Researcher: The target is profilin from Parachela, with the sequence MSWQDYVNNNLLGTGTCTGAAIAGHDGNIWAEGGDIAGRVTQAELTKISNAFNDPSGFQADGVRIGGDRYIYLTSDGTVMRIKKGAGGAIIVKTGQAIILATYNDTIQPGQCSVVVEKLGDYLKSVGY

The starting minibinder is SSEELEELRRELERLRRLREAMMALLFNIFIDLAARAIERGDPEGLRRATRAFQKFTRATDREFEEAEREVERRLQ

Here is the predicted structure of the unmutated complex.
Amino acid sequence: MSWQDYVNNNLLGTGTCTGAAIAGHDGNIWAEGGDIAGRVTQAELTKISNAFNDPSGFQADGVRIGGDRYIYLTSDGTVMRIKKGAGGAIIVKTGQAIILATYNDTIQPGQCSVVVEKLGDYLKSVGY
Amino acid sequence: SSEELEELRRELERLRRLREAMMALLFNIFIDLAARAIERGDPEGLRRATRAFQKFTRATDREFEEAEREVERRLQ
Repeated sequence: MSWQDYVNNNLLGTGTCTGAAIAGHDGNIWAEGGDIAGRVTQAELTKISNAFNDPSGFQADGVRIGGDRYIYLTSDGTVMRIKKGAGGAIIVKTGQAIILATYNDTIQPGQCSVVVEKLGDYLKSVGY
Repeated sequence: SSEELEELRRELERLRRLREAMMALLFNIFIDLAARAIERGDPEGLRRATRAFQKFTRATDREFEEAEREVERRLQ
């Protein structure tokens, strides 16, 4: 199963994510899809990866994804939760990867979070 | 015994599903509270909702992790 298959099937295909990306901790994009494909950048993802250790910059300035500004809500070292209007995004950091998914006002945020965290748990279990 | 091992595997799956459902519910509640605090310009309300979410998710994770590890230990 390719990285694009994970984005297409385990994230977008569930109907709980409007956009998705999987990247390394260095922000290098392994796969992307949906409303952030071609828009989210390596610089943005690197900043997100590093912010799990110190989110103070995000608390002050918000989080940029594809140039869009999200309000930083909270993170726990593994899961970061951010909001834009009635939508938002969930980011899960694994041993080697960052999984990012966005949701909009038609999606219960908890359903998106379940899907992203489940993929994150799986990737951790297989060495990523 | 084989029957006993299968019961333990089913219990572990049940615990994981319950944990998942509870965490999703906590996050839905948090987002609703956070959205309301943001709309009314209430940063203290947002901080309170965030602290409550962190507290309840940590407590929930601790309880489920403890229960899951006990079942996993018995599977070994």

Modeller: All structures and outcomes here are computed rather than measured, with each effect judged by comparing predicted interfaces.

Researcher: The first trial changes the binder's first helix: E to A at position 20, N to E at position 28 and I to V at position 38. What happens?

Modeller: The variant is a much poorer predicted binder, with no reliable placement on the target. In the parent sequence, E20 forms a salt bridge with target K118, N28 hydrogen-bonds to the backbone of target G110, and I38 touches target I71. Alanine cannot keep that bridge and valine has less reach, but no single substitution can be blamed.

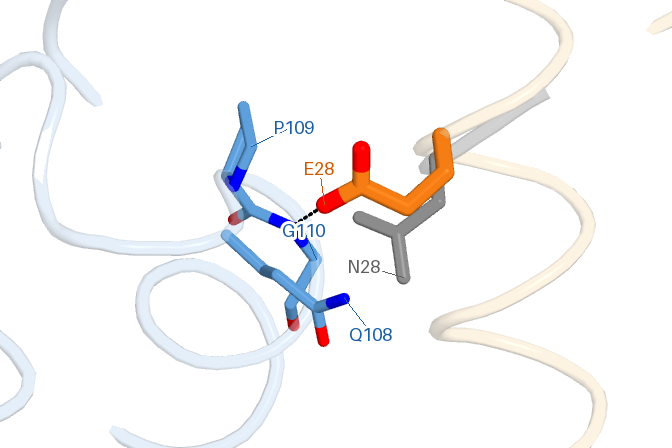
N to E at position 28 near target Q108, P109 and G110, with the old side chain gray, the new one orange and target residues blue. In every panel, a dashed line is a polar contact in that particular model; the description keeps to bonds found in a majority of the models.

Researcher: What about F to Q at position 27, N to Y at position 28 and I to F at position 31?

Modeller: Again a much poorer predicted binder, and its position is uncertain. Binder F27 normally nestles among target R81, I90, P109, G110 and S113, while I31 rests on P109. Replacing that ring with a polar amide while enlarging two neighbours probably spoils the fit.

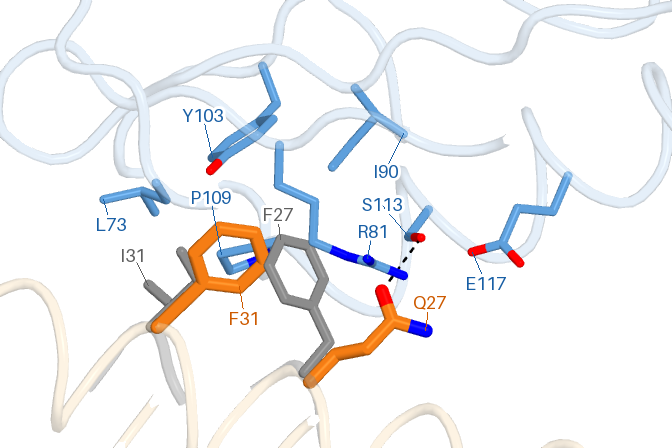
F to Q at position 27 and I to F at position 31, with target R81, I90, P109 and S113.

Researcher: Next come A to N at position 24, F to T at position 27, F to W at position 30 and, in the second helix, F to Q at position 53.

Modeller: Together they give a far poorer predicted binder. Binder T27 no longer reaches target R81 or I90, W30 loses the phenylalanine's hold on target L73 and T74, and Q53 only grazes target T74 and R81. Binder Q54 also loses its hydrogen bond to T74. New contacts, including binder N24 with target Q111, apparently cannot make up for three missing phenylalanines.

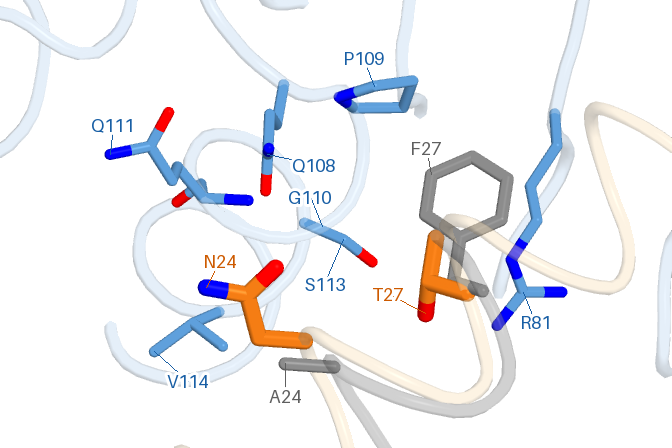
F to T at position 27 and A to N at position 24, with target R81, P109, G110 and Q111.

Researcher: And R to K at position 16 alone?

Modeller: Predicted binding is about the same. Neither side chain keeps a contact with the target, and the positive charge is preserved. The parent sequence stays as it is.

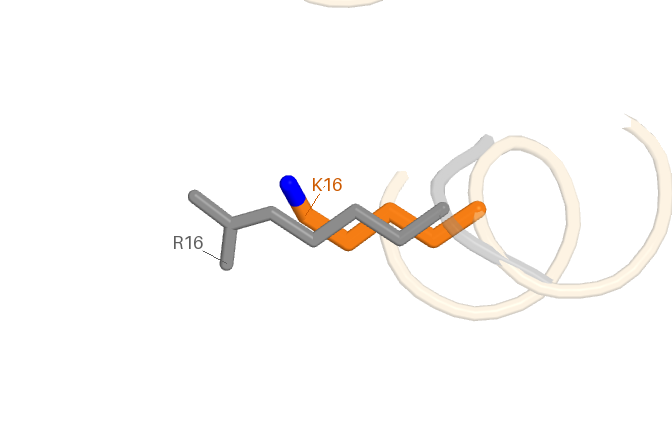
R to K at position 16, with no target residue near enough to draw.

Researcher: Suppose we take F to H at position 27, F to I at position 30, T to S at position 50 and F to H at position 53.

Modeller: That is a much poorer predicted binder, without a dependable docking position. Binder T50 only brushed target L73 and T74, so I suspect the phenylalanines matter more. Histidine is smaller and more polar, and isoleucine lacks the broad, flat face.

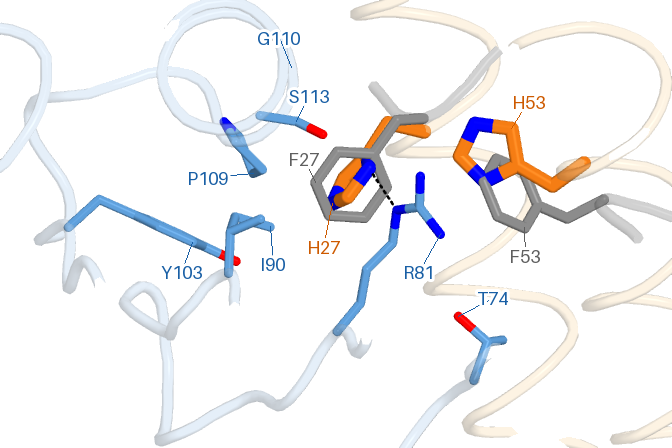
F to H at positions 27 and 53, with target T74, R81, I90 and P109.

Researcher: How about F to T at position 30, A to W at position 35 and F to E at position 53?

Modeller: This too is a far poorer predicted binder, and cannot be placed with confidence. Binder F30 and F53 covered target L73, T74 and R81. Glutamate might seem a good partner for R81, but it gives up nonpolar surface. The bulky tryptophan, where alanine just skimmed target K83, could also contribute.

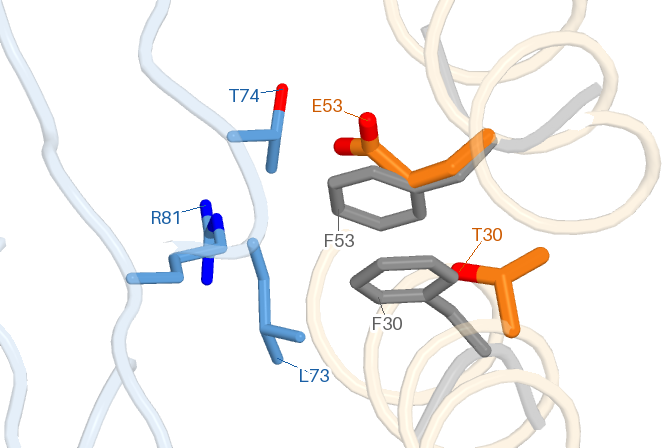
F to E at position 53 and F to T at position 30, overlaid on the parent sequence's pose beside target L73, T74 and R81.

Researcher: What does A to V at position 24 do?

Modeller: It makes a much poorer predicted binder. Alanine lies against target G110, and valine keeps that contact while adding target V114, so the contacts alone do not explain it. Glycine lets a helix approach closely, and my inference is that the branched side chain crowds that approach.

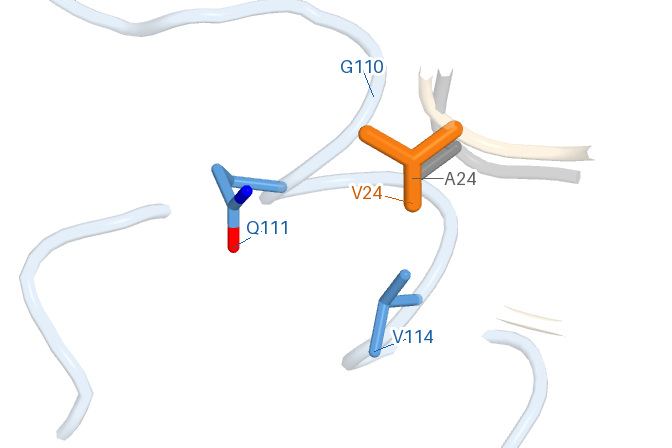
A to V at position 24, with target G110, Q111 and V114.

Researcher: And F to Q at position 53 by itself?

Modeller: The result is a far poorer predicted binder with no trustworthy pose. This isolates binder F53, which lay against target T74 and R81. An aromatic face can cover a threonine methyl group and lie along an arginine, which a flexible amide probably does less well.

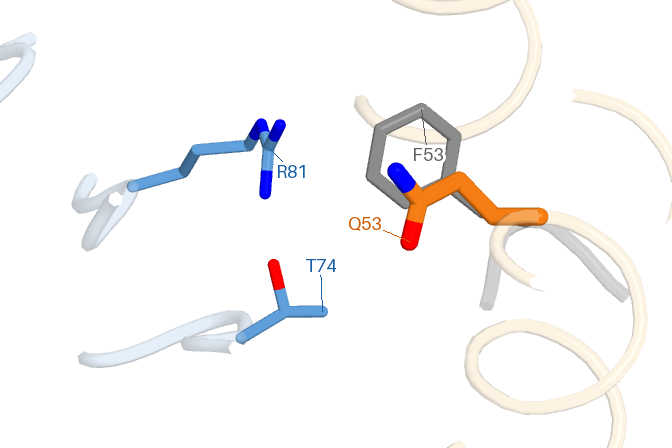
F to Q at position 53, with target T74 and R81.

Researcher: The next substitution is A to D at position 35.

Modeller: That gives a better predicted binder and becomes the parent sequence. Alanine hardly reached target K83, whereas aspartate forms a salt bridge with it. Binder I38 loses its contact with target I71, but the charge pair seems to outweigh that.

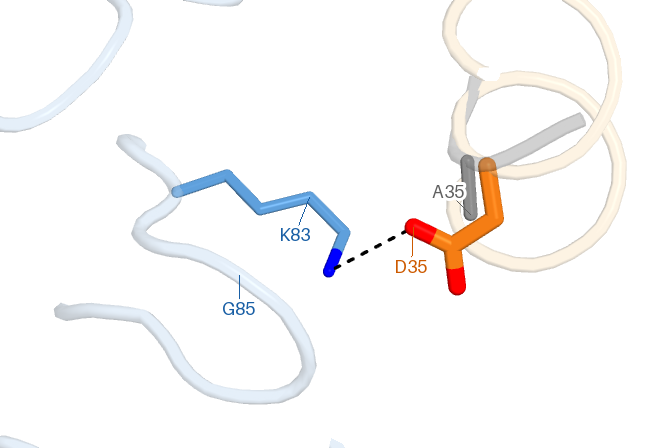
A to D at position 35, with target K83 and G85.

Researcher: What of E to K at position 20, A to G at position 24 and I to V at position 31?

Modeller: The combination is a much poorer predicted binder. Position 20 trades its salt bridge with target K118 for one with target D121, leaving its positive charge near K118. Binder G24 scarcely meets target G110, and glycine tends to weaken helices. Binder V31 retains isoleucine's contacts with target K83 and P109. Any of the three could contribute.

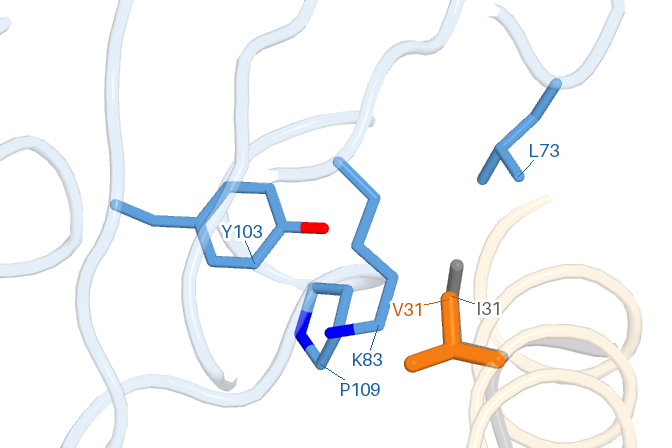
I to V at position 31, with target L73, K83, Y103 and P109.

Researcher: How does Q to R at position 54 fare?

Modeller: It is about as good a predicted binder as the parent sequence. Arginine keeps glutamine's hydrogen bond to target T74 and adds one to the backbone of target S75. The extra bond brings no evident gain, and the substitution is not kept here.

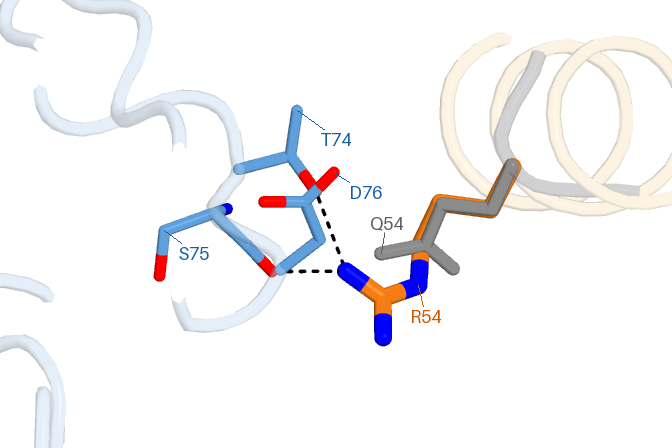
Q to R at position 54, with target T74, S75 and D76.

Researcher: Now take M to R at position 23, A to V at position 34 and F to K at position 56.

Modeller: This is a better predicted binder, and all three enter the parent sequence. None of the old residues had a lasting target contact. Binder R23 now forms a salt bridge with target E117, despite sitting near the positive target R81, and binder V34 leans on target K83. Binder K56 stays out of contact. The two new interactions plausibly help, though their shares are unknown.

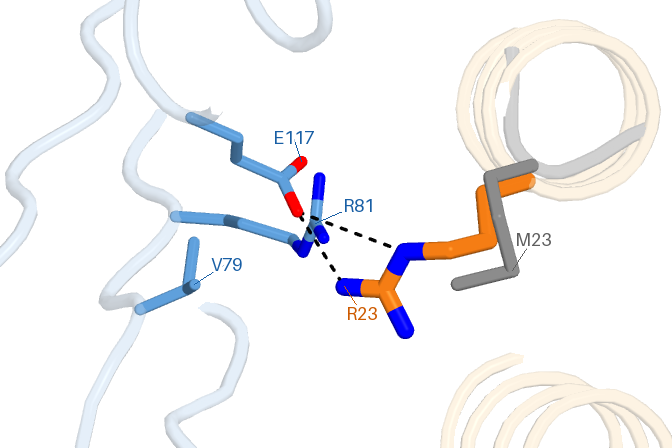
M to R at position 23, with target V79, R81 and E117.

Researcher: What follows from E to Y at position 20, V to E at position 34 and D to Q at position 35?

Modeller: A poorer predicted binder. Binder Y20 lies along target V114, E117 and K118 and hydrogen-bonds to D121, but the salt bridge to K118 is gone. The bridge to target K83 moves from position 35 to binder E34, which also touches target L73, while Q35 keeps a hydrogen bond to K83. The original charge pairs may be worth more than the added contacts.

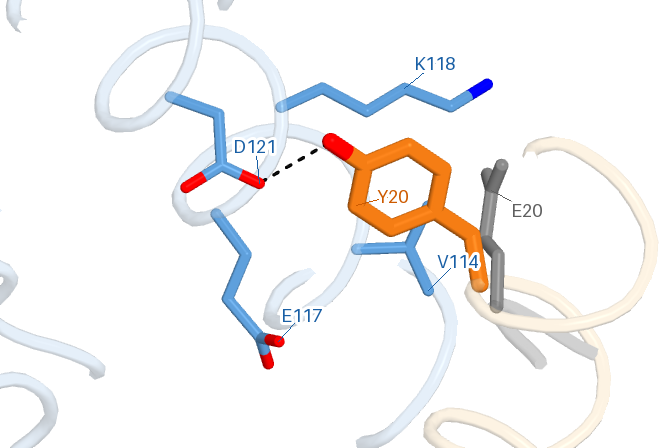
E to Y at position 20, with target V114, E117, K118 and D121.

Researcher: Consider A to H at position 24, F to I at position 27, N to L at position 28 and D to T at position 35.

Modeller: It is a far poorer predicted binder, with no convincing placement. Histidine adds bulk beside target G110, and isoleucine removes the ring lying among target R81, I90 and P109. Leucine's side chain cannot hydrogen-bond to the G110 backbone, nor can threonine form a salt bridge with target K83. These likely costs cannot be separated.

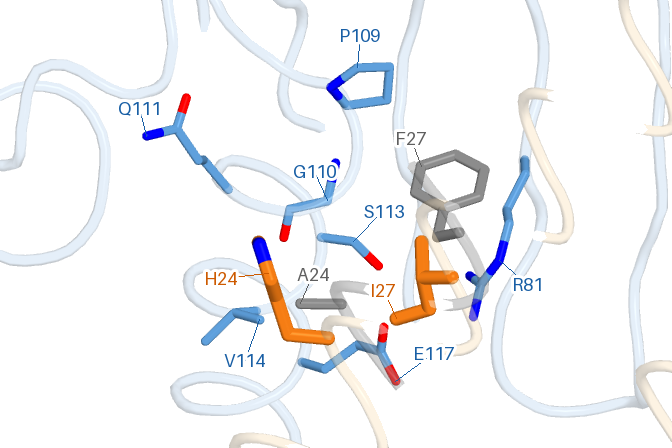
F to I at position 27 and A to H at position 24, with target R81, P109, G110 and V114.

Researcher: And R to K at position 16, Q to R at position 54, K to R at position 55 and T to Y at position 57?

Modeller: These yield a better predicted binder, the new parent sequence. Binder Y57 rests against target E117 and hydrogen-bonds to it, where threonine had no steady contact. Binder R54 bonds to target T74 and the S75 backbone, while K16 and R55 stay clear of the target. Binder R23 now bridges to target D121 as well as E117, and no longer crowds R81. The substitutions at 16 and 54 were each neutral earlier, which points toward the tyrosine without isolating it.

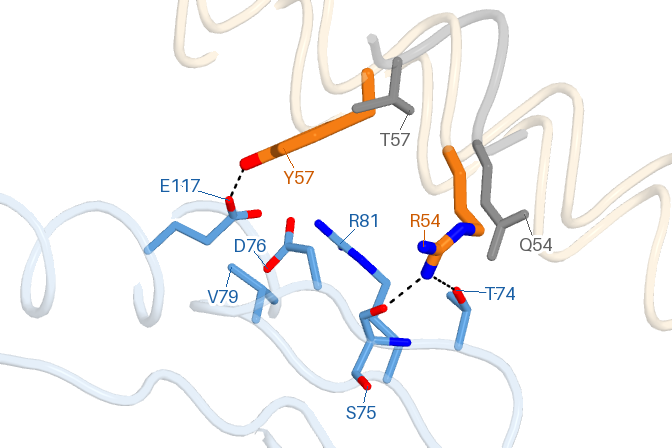
Q to R at position 54 and T to Y at position 57, with target T74, S75, R81 and E117.

Researcher: What about R to N at position 19?

Modeller: The variant is a poorer predicted binder. Arginine only just reached target D121, and asparagine makes no stable contact. Binder R23 also loses its bridge to D121, and both R23 and binder Y57 stop packing against target E117, although Y57 gains a hydrogen bond to target R81. R19 may support this network by adding positive charge near the acidic patch.

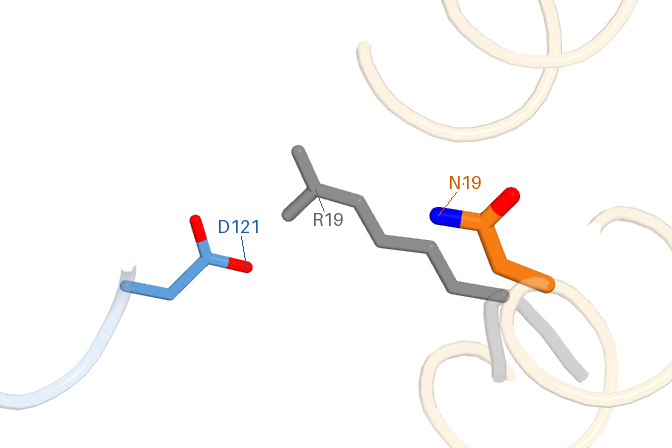
R to N at position 19, with target D121.

Researcher: Then R to K at position 19, F to D at position 30, R to I at position 54 and Y to L at position 57?

Modeller: That set is a much poorer predicted binder, and its pose is unreliable. Lysine preserves the charge at 19, but aspartate puts a charge where the ring covered target L73 and T74. Isoleucine and leucine cannot supply the side-chain hydrogen bonds to target T74, S75 and E117. Several losses probably combine.

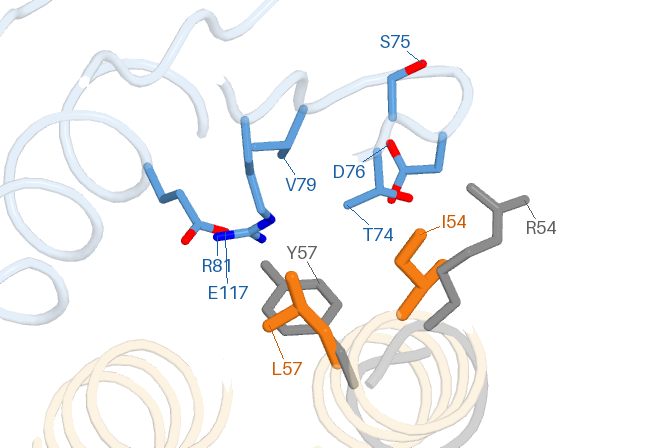
R to I at position 54 and Y to L at position 57, overlaid on the parent sequence's pose beside target T74, S75 and E117.

Researcher: How do E to S at position 20, R to M at position 23, T to I at position 50 and R to V at position 54 turn out?

Modeller: They make a poorer predicted binder. The salt bridges to target K118, E117 and D121 disappear, as do the hydrogen bonds from position 54. Binder I50 touches target L73 instead of T74, and binder F30 also loses T74. The modest new packing seems not to replace those polar interactions.

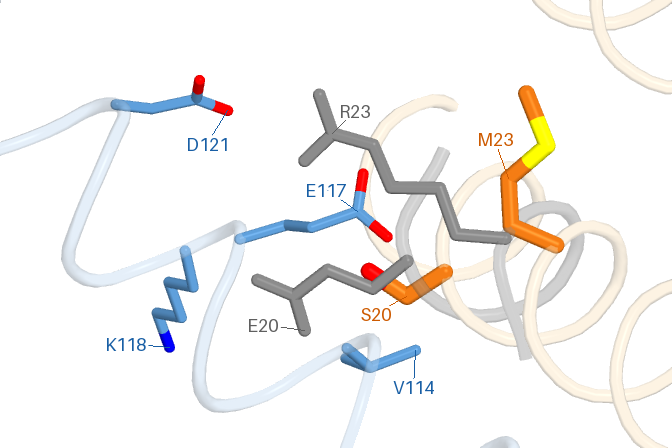
E to S at position 20 and R to M at position 23, with target V114, E117, K118 and D121.

Researcher: Which design is best overall?

Modeller: The parent sequence from the trial that introduced Y57. It is a far better predicted binder than the start, with a confidently modelled interface: SSEELEELRRELERLKRLREAMRALLFNIFIDLVDRAIERGDPEGLRRATRAFRRKYRATDREFEEAEREVERRLQ

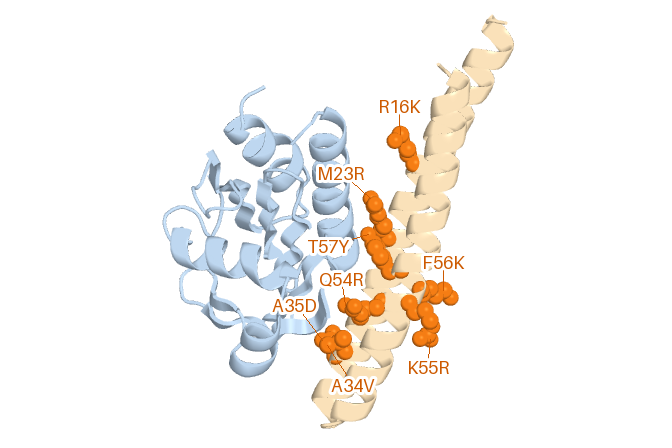
The whole final complex, with the target pale blue, the binder pale orange and side chains that differ from the start as orange spheres.

Researcher: So what does this target want from a binder?

Modeller: The predictions favor an aromatic centre: binder F27 among target R81, I90 and P109, F30 over target L73 and T74, and F53 against target T74 and R81. Only F53 is tested alone. They also favor a small alanine at 24 facing target G110, with N28 bonding to that backbone and I31 on P109.

Around the centre, they favor complementary charges: binder D35 for target K83, with V34 alongside, binder E20 for target K118, and binder R23 for target E117 and D121, with R19 nearby. Binder Y57 offers a hydrogen bond to target E117, and either glutamine or arginine at 54 offers one to target T74. Apart from D35 and R19, support for these charges comes from combined substitutions.

The predictions argue against polar or smaller replacements for the phenylalanines, extra bulk at 24, and giving up charge pairs for additional packing.